Student: The target is a DUF2949 domain-containing protein from Acaryochloridales.

Target sequence: MNYSAQTKLIRYLREELLIPSDAIALAIRQQHNLSSQLPIILWQFGFITIQQLDQVFEWLEQTRVFEWGGSFSGHLNQQCIKH

Starting antibody Fv, numbered sequentially along each chain: VH: QVQLVQSGAEVKKPGSSVKVSCKASGGTDKYYSIGWVRQAPGQGLEWVGSVAPVYGKTNYARKFQGRVTITADKSSNIAYMELTSLRFEDTAVYYCARAFVFWDNSGDVIFDEFLQVWGQGTTVTVSS VL: QSALTQPPSASGSPGQSVTISCTGTYNDIGKHDAVSWYQQHAGKVPKLMIFEVSDRPSGVPDRFSGSKSGNTASLTVSGLQAEDEADYYCSSLASDTQTIVFGGGTKLTVL

The two are predicted to dock like this:
């Protein structure tokens, strides 16, 4: 993730979802250990709900911040091959 | 919400030093930076440097390295900018301003690029 | 010399639109979205008007808009009003040094 993509995501978490900065800082420190995306780590640690996780991925798709080649649908499906 | 209140005007001689303070109130988030921006009379804005108090990390404009020291006391929410070896061209209004900090994927601190909340400014006059 | 180039002045009549440019390098403007605009009335402190190229802080009217193309950012003020008469500064993050740089400023006059 480039500078602008990371800062936009963190800004969304702070300002729109009102996630405490302590929680975000903790989740970022765990990224290397868990080899996972920031929103997923926040959810795994219980800092956000599954509904908030869906909101984050919906926001990412709408803003195209990650340049993931078109629509980013089924945000949980990206982490799991269904079935 | 967050307010920044700066110390009062200073009149200094060339070759001396000045230390300007900036007290933050009204905020609860410790993950912020205090940046210092100056404006000489009739001139534009010039970034001097920034500090992130929770990490003790500083960053200085190249022009001021060697003459500026920016510190912060996170327990009191006061940041300081000290400029040494003052010259006539250092006459300016010195603003402090607050921004958030961010983190890259490695967890390294990134200072935010924009300054949301500004102090009232401190006039520093360098005169013989 | 300022790292970002702005025209020294701009003008428009009430109700018109004015666009102020801010040109830098790829590392200053083109590479990322860390570009902001500040308004400063005479004798007042600067006020953030635009951040991240095009985002407005709460309380900034939507007649202030920002954009970027290549290494040039632009601030557009539409529906020009007398109170828009001020100095306008762009800023960016110089990505190679992680430092903030400002443009030289543009004096906007409302005719």
């Amino acid at each position: 993730m480039n500078y602008s993509a990371q800062t936009k995501l963190i800004r969304y978490l702070r300002e729109e979802l009102l996630i405490p900065s302590d929680a975000i800082a903790l989740a970022i420190r765990q990224q290397h250990n868990l080899s996972s995306q920031l929103p997923i780590i926040l959810w795994q640690f219980g800092f956000i709900t599954i509904q908030q996780l869906d909101q984050v991925f919906e926001w990412l798709e709408q803003t195209r911040v990650f340049e993931w080649g078109g629509s980013f649908s089924g945000h949980l499906n990206q982490q799991c091959i269904k079935h | 919400q967050v307010q920044l209140v700066q110390s009062g005007a200073e009149v200094k001689k060339p070759g001396s030093s000045v230390k300007v303070s900036c007290k933050a109130s009204g905020g609860t988030d410790k993950y912020y930076s205090i940046g210092w921006v100056r404006q000489a009379p009739g001139q534009g804005l010039e970034w001097v440097g920034s500090v992130a108090p929770v990490y003790g990390k500083t960053n200085y404009a190249r022009k001021f390295q060697g003459r500026v020291t920016i510190t912060a006391d996170k327990s009191s929410n006061i940041a300081y900018m000290e400029l040494t070896s003052l010259r006539f061209e250092d006459t300016a209004v010195y603003y402090c301003a607050r921004a958030f900090v961010f983190w890259d994927n490695s967890g390294d601190v990134i200072f935010d690029e924009f300054l949301q909340v500004w102090g009232q400014g401190t006039t520093v006059t360098v005169s013989s | 010399q300022s790292a970002l180039t702005q025209p020294p002045s701009a003008s428009g009549s009430p109700g018109q639109s004015v666009t102020i440019s801010c040109t830098g390098t790829y590392n200053d403007i083109g590479k990322h979205d860390a570009v902001s605009w500040y308004q400063q009335h005479a004798g007042k402190v600067p006020k953030l008007m635009i951040f991240e190229v095009s985002d407005r802080p709460s309380g900034v009217p939507d007649r202030f808009s920002g954009s970027k193309s290549g290494n040039t950012a632009s601030l557009t003020v539409s529906g020009l009003q007398a109170e828009d008469e001020a100095d306008y500064y762009c800023s960016s993050l110089a990505s190679d040094t992680q430092t903030i740089v400002f443009g030289g400023g543009t004096k906007l006059t409302v005719l």

Tutor: All structures and binding changes here are computed predictions, not measurements.

Student: Do VH Y31T, VH F100G and VL F51L together leave binding better or worse than in the starting design?

Tutor: Far worse, by prediction, with no reliable binding arrangement. In the starting design, VH Tyr31 lies against target Ser21, Asp22 and Ala25, VH Phe100 against target Arg14, and VL Phe51 against target Arg11. Replacing these rings with smaller residues probably removes too much contact surface.

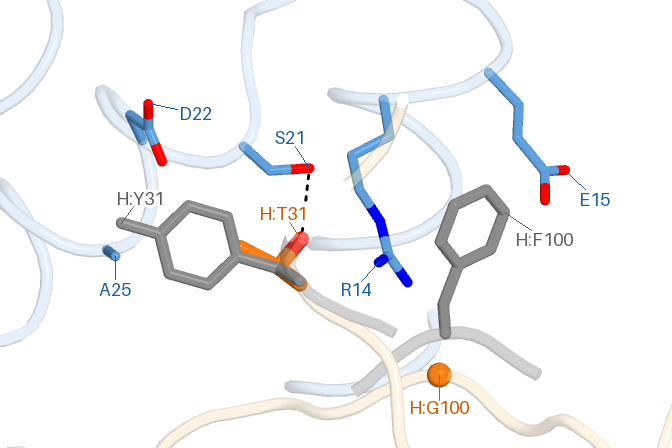
VH Y31T and F100G near target Arg14, Ser21 and Asp22, with old side chains gray, new ones orange and target residues blue. Only one of the repeated predictions is pictured each time, with dashes for its possible hydrogen bonds; the discussion ignores those that don't recur across predictions.

Student: Summarise what VL H32Y with VL F51Y does to binding.

Tutor: Predicted binding is essentially unaltered, so the starting design stays. VL Tyr51 meets target Arg11 as phenylalanine did, suggesting that the ring is what matters. VL position 32 trades a glancing touch on target Ser4 for contact with Tyr3, without net benefit.

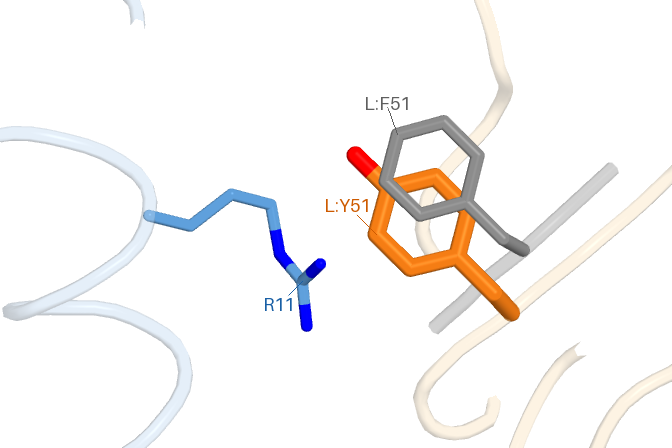
VL F51Y beside target Arg11.

Student: Suppose we swap in VH N105I, VH F114A and VL S95P. Is that an upgrade?

Tutor: Yes, a predicted upgrade, and all three are carried forward. In CDR-H3, VH position 105 exchanges a hydrogen bond to target Gln6 for nonpolar contact with Met1, while VH position 114 lets go of target Arg11. VL position 95 makes no lasting contact either way. Target Arg14 gains a salt bridge from VH Asp29 and a backbone hydrogen bond from VH Tyr31, which may help.

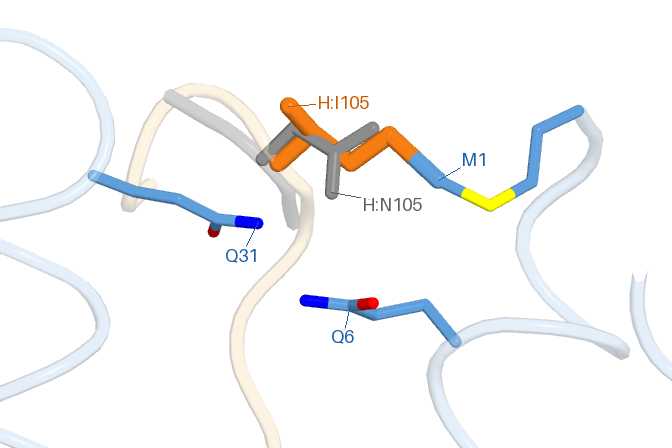
VH N105I near target Met1, Gln6 and Gln31.

Student: Are VH G107V and VL A34S better or worse than the best design so far?

Tutor: Far worse in the model, which cannot place the antibody convincingly. VH Gly107 only grazed target Ile28, and VL Ala34 target Ser4, so lost contacts explain little. Valine may restrict a loop shape that glycine allows.

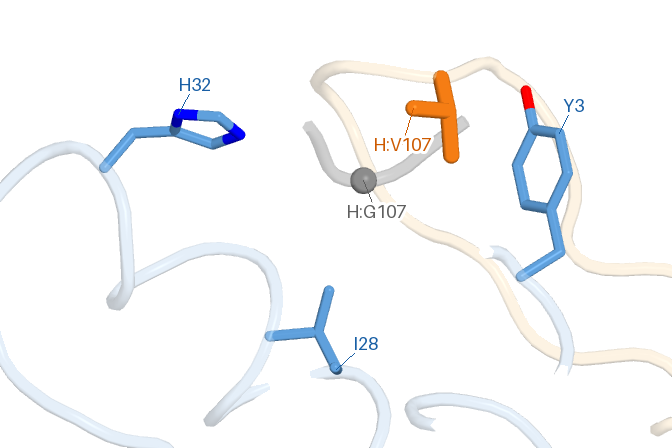
VH G107V near target Ile28 and His32, laid onto the earlier design's pose.

Student: What is the consequence of VH V101L with VL K31R?

Tutor: Enhanced predicted binding, making this the best design so far. VH position 101 keeps its backbone hydrogen bond to target Arg14, and VL position 31 loses a faint touch on target Asn2. Any benefit seems indirect: VL Asp33 gains a salt bridge to target Lys8 and VL Glu52 settles against target Arg11, although the recent VH Asp29 and Tyr31 links to target Arg14 disappear.

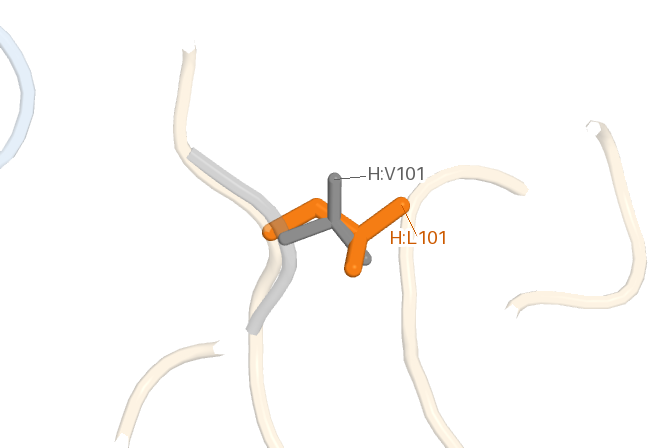
VH V101L with the two designs superimposed and no target residue close enough to draw.

Student: Would VH Y31H, VH F100E and VL D55N be an upgrade?

Tutor: No, a predicted downgrade. VH Glu100 forms a salt bridge with target Arg14 but sits close to target Glu15, so repulsion may offset the attraction. VH His31 hydrogen-bonds to target Asp22 yet loses tyrosine's contact with Ala25. VL position 55 stays out of regular contact, while VL Glu52 loses its bridge to target Lys8.

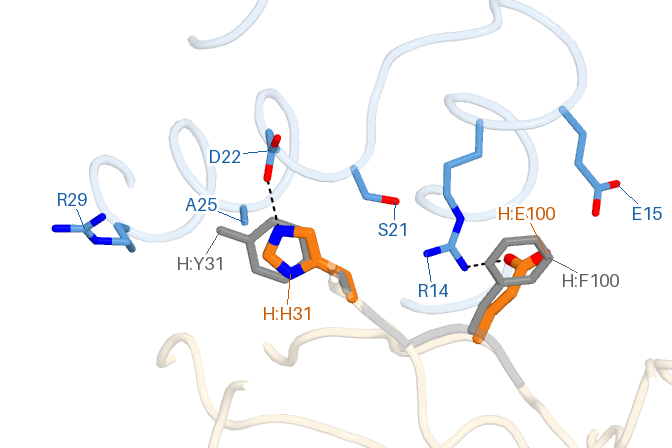
VH Y31H and F100E near target Arg14, Glu15, Asp22 and Ala25.

Student: Tell me whether VH D112Y with VL D33E binds better or worse.

Tutor: Far worse, the model predicts, and it finds no trustworthy complex. VH Asp112 formed a salt bridge with target Arg11, which tyrosine cannot replace. VL Asp33 paired with target Lys8; glutamate keeps the charge but reaches farther. Losing the acid at Arg11 is a plausible cause, though it is not isolated.

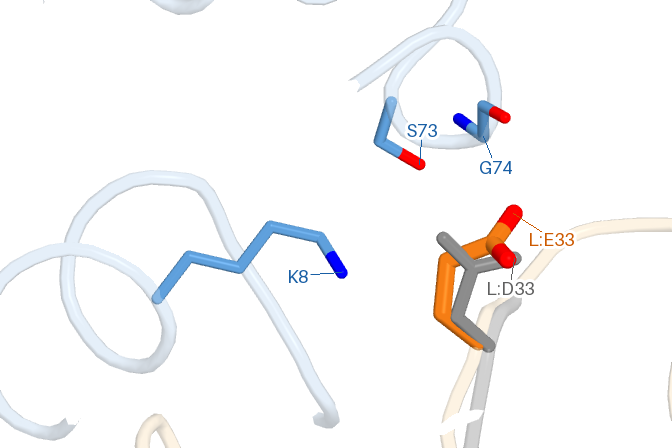
VL D33E near target Lys8, laid onto the earlier design's pose.

Student: Sum up the effect of VL E52V with VL D55Y.

Tutor: Greatly reduced predicted binding, without a dependable pose. VL Glu52 in CDR-L2 bridged both target Lys8 and Arg11, which project from the same side of a helix, whereas VL Asp55 had no regular partner. Removing both acids probably leaves that positive patch poorly matched.

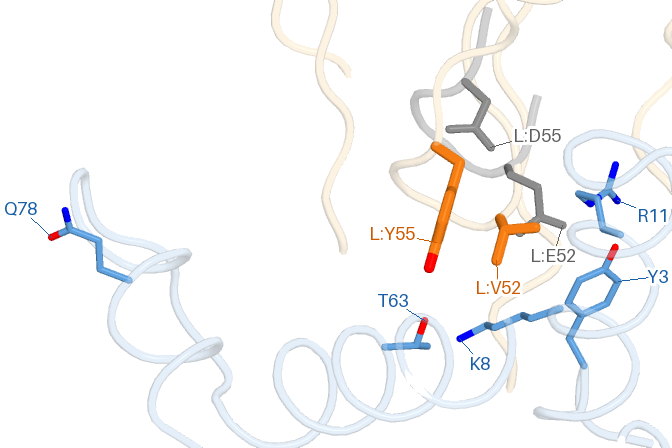
VL E52V and D55Y near target Lys8 and Arg11.

Student: Suppose we make VH E113D and VL P95S. An upgrade?

Tutor: No, more of a wash in the prediction, so neither is kept. Neither position holds a contact with the target before or after. Since this restores VL Ser95, it suggests that proline was not the main source of the earlier gain.

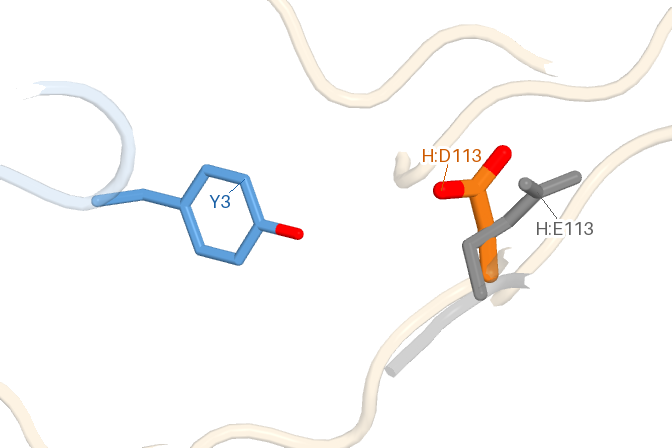
VH E113D with target Tyr3.

Student: Do VH F100Y, VH D104E and VL A34L leave binding better or worse?

Tutor: Far worse, as modelled, despite new contacts. VH Tyr100 keeps target Arg14 and adds a hydrogen bond to Glu15. VH position 104 moves from skimming target Gln6 and Ile28 to meeting Tyr3, and VL Leu34 reaches target Thr7 as well as Tyr3. But the pose shifts and VL Asp33 loses its bridge to target Lys8. The bulkier side chains may push the partners out of register.

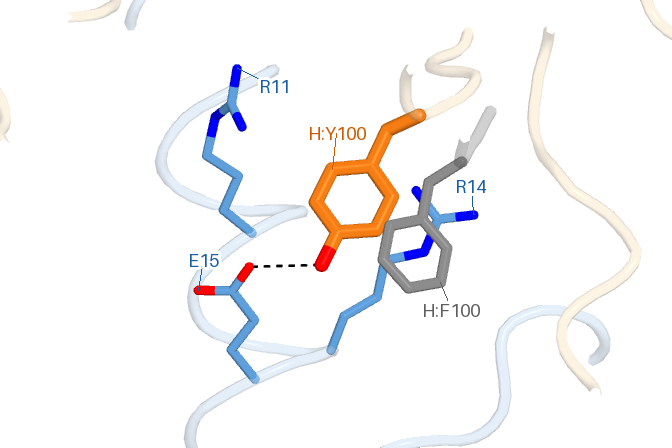
VH F100Y beside target Arg11, Arg14 and Glu15.

Student: What follows from VH Y31R, VH F102E and VL F51V?

Tutor: A steep fall in predicted binding, with no credible placement. VH Phe102 lay across target Thr7, Ile10, Arg11 and Arg14. Glutamate might seem suited to those arginines, but it would bring charge against Ile10 and cover the helix poorly. The rings of VH Tyr31 and VL Phe51 vanish too, so the blame cannot be divided.

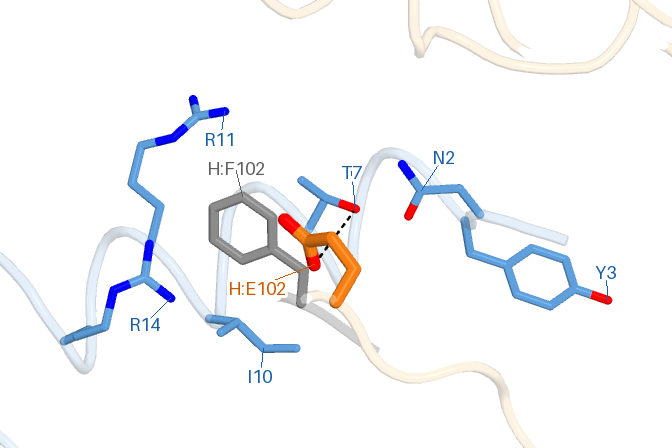
VH F102E near target Thr7, Ile10, Arg11 and Arg14.

Student: Would swapping in VH L101P, VL A34L and VL Q98I be an upgrade?

Tutor: No, a large predicted downgrade, and the binding mode is unresolved. VH Leu101 held target Arg14 through its backbone, VL Ala34 touched target Tyr3, and VL Gln98 had no regular contact. Leucine at VL position 34 again accompanies a heavy loss, hinting at limited room, though proline could also disturb CDR-H3.

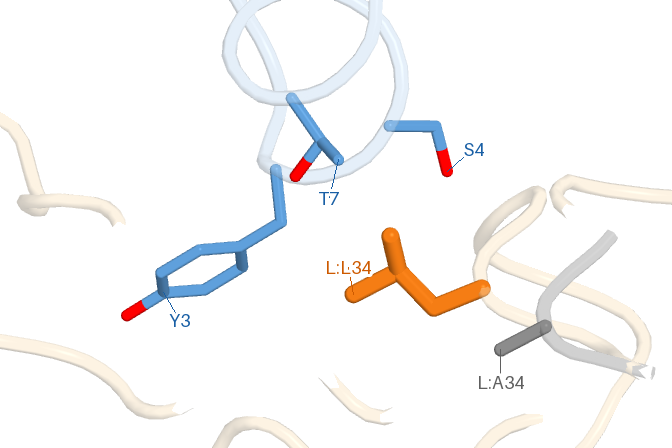
VL A34L near target Tyr3, Ser4 and Thr7.

Student: Is VH F100P with VL A94I better or worse?

Tutor: Better, according to the model, and it becomes the best design so far. VH Pro100 still rests against target Arg14, so a ring as large as phenylalanine's is not required. VL position 94 makes no lasting contact before or after. VL Asp33 gains a backbone hydrogen bond to target Ser4, while VH Trp103 loses one to target Gln6. The contacts do not explain the gain; proline may steady CDR-H3.

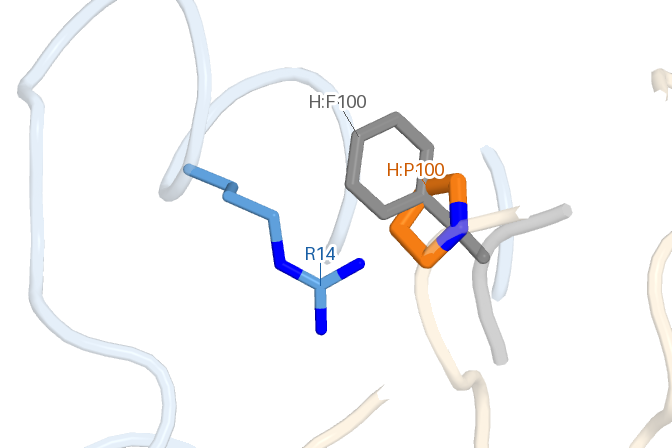
VH F100P beside target Arg14.

Student: Summarise the effect of VH D29L with VH S106P.

Tutor: Sharply reduced predicted binding, with no convincing complex. Leucine cannot make the side-chain hydrogen bond that VH Asp29 offers target Ser21. VH Ser106 only brushed target His32, but proline there might bend the loop unfavorably.

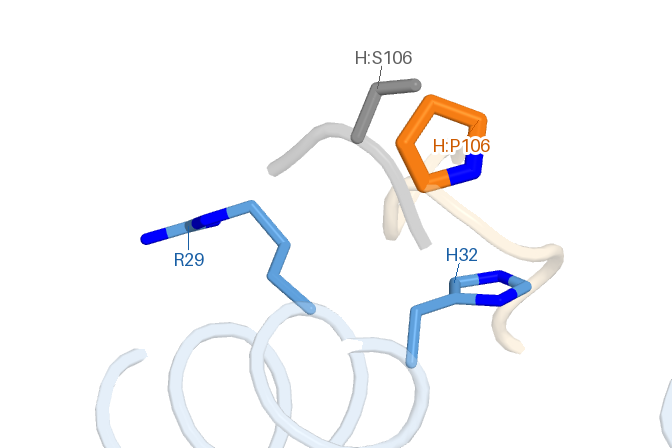
VH S106P near target Arg29 and His32.

Student: Suppose we try VH Y31R and VH Y55L. Is that an upgrade?

Tutor: No, the prediction is much poorer and the pose uncertain. VH Tyr31 covered target Ser21, Asp22 and Ala25, and VH Tyr55 in CDR-H2 lightly touched that alanine. Arginine could in principle pair with target Asp22, but a flexible charged chain may be a poor substitute for a flat ring.

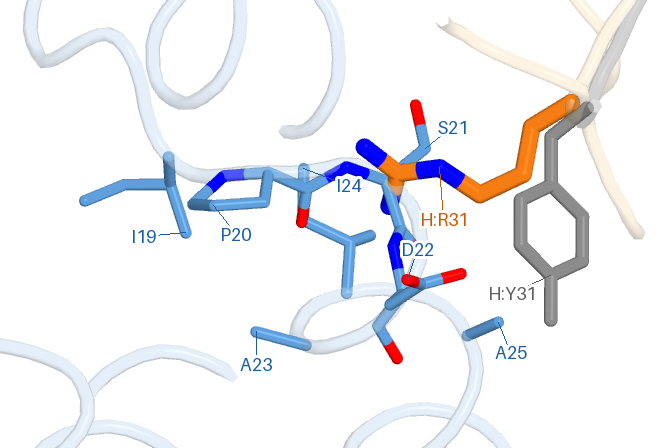
VH Y31R near target Ser21, Asp22 and Ala25, laid onto the earlier design's pose.

Student: Does VH D29E with VH Y55T bind better or worse?

Tutor: Far worse, by prediction. VH Glu29 preserves the hydrogen bond to target Ser21, VH position 55 loses only its light touch on target Ala25, and target Asp22 even gains polar partners. The contacts do not account for this. Both replacements of VH Tyr55 accompany large losses, so it may have a supporting role.

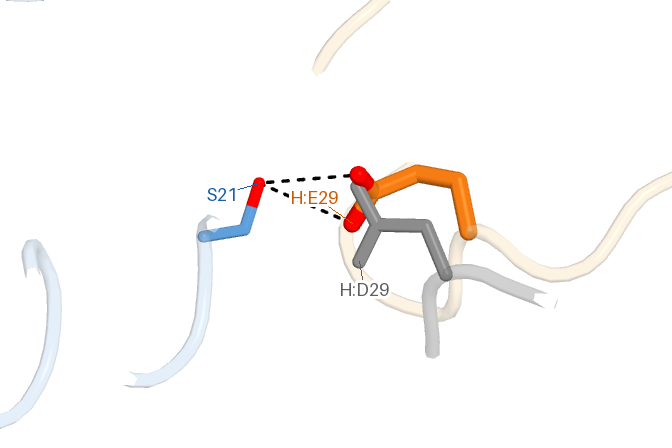
VH D29E beside target Ser21.

Student: What do VH L101P, VH F102L and VH I105S do to binding?

Tutor: They reduce predicted binding. VH Pro101 retains the backbone hydrogen bond to target Arg14, and VH position 105 remains peripheral, near target Gln6 and Gln31. VH Leu102 meets target Thr7, Ile10 and Arg11 as phenylalanine did, but perhaps covers them less fully.

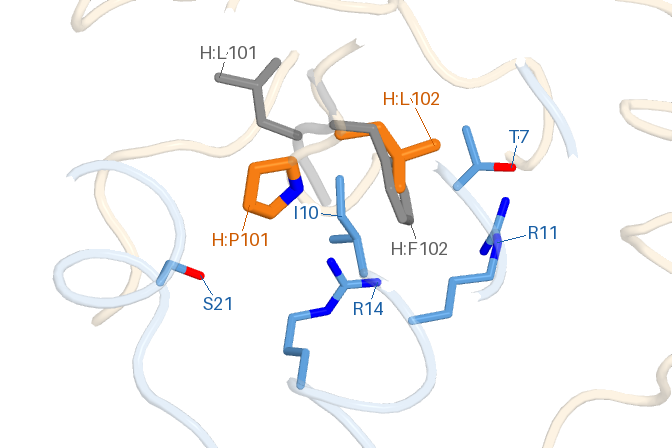
VH F102L and L101P near target Thr7, Ile10, Arg11 and Arg14.

Student: Which design is best overall, and what does this target want?

Tutor: The best carries VH F100P, V101L, N105I and F114A with VL K31R, S95P and A94I. It is predicted to bind far better than the start, with moderate confidence in its interface.

Final design: VH: QVQLVQSGAEVKKPGSSVKVSCKASGGTDKYYSIGWVRQAPGQGLEWVGSVAPVYGKTNYARKFQGRVTITADKSSNIAYMELTSLRFEDTAVYYCARAPLFWDISGDVIFDEALQVWGQGTTVTVSS VL: QSALTQPPSASGSPGQSVTISCTGTYNDIGRHDAVSWYQQHAGKVPKLMIFEVSDRPSGVPDRFSGSKSGNTASLTVSGLQAEDEADYYCSSLIPDTQTIVFGGGTKLTVL

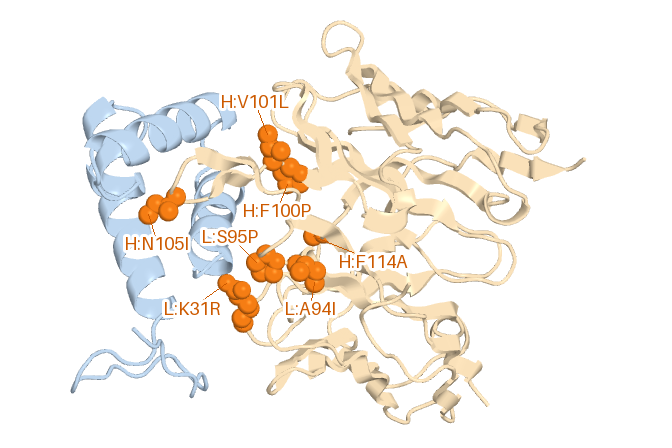
The whole final complex, with the target pale blue, the binder pale orange and side chains that differ from the start as orange spheres.

Tutor: The predictions favor acids facing the target's positive helix: VH Asp112 at Arg11, VL Asp33 at Lys8, and VL Glu52 at both. Around them they favor aromatic rings: VH Phe102 across target Thr7, Ile10 and Arg11, phenylalanine or tyrosine at VL position 51 against target Arg11, and VH Tyr31 over target Ser21, Asp22 and Ala25. VH Trp103, never varied, covers target Ile24, Ala25 and Ile28.

Target Arg14 is well served by compact VH Pro100 and the backbone of VH Leu101, and target Ser21 by a hydrogen bond from VH Asp29. VL Pro95 ends up against target Tyr3.

The predictions argue against removing those acids, replacing the rings with small or charged residues, placing an acid near target Glu15, enlarging VL Ala34, or disturbing VH Gly107 and Tyr55. Because every variant combines changes, these preferences remain inferences.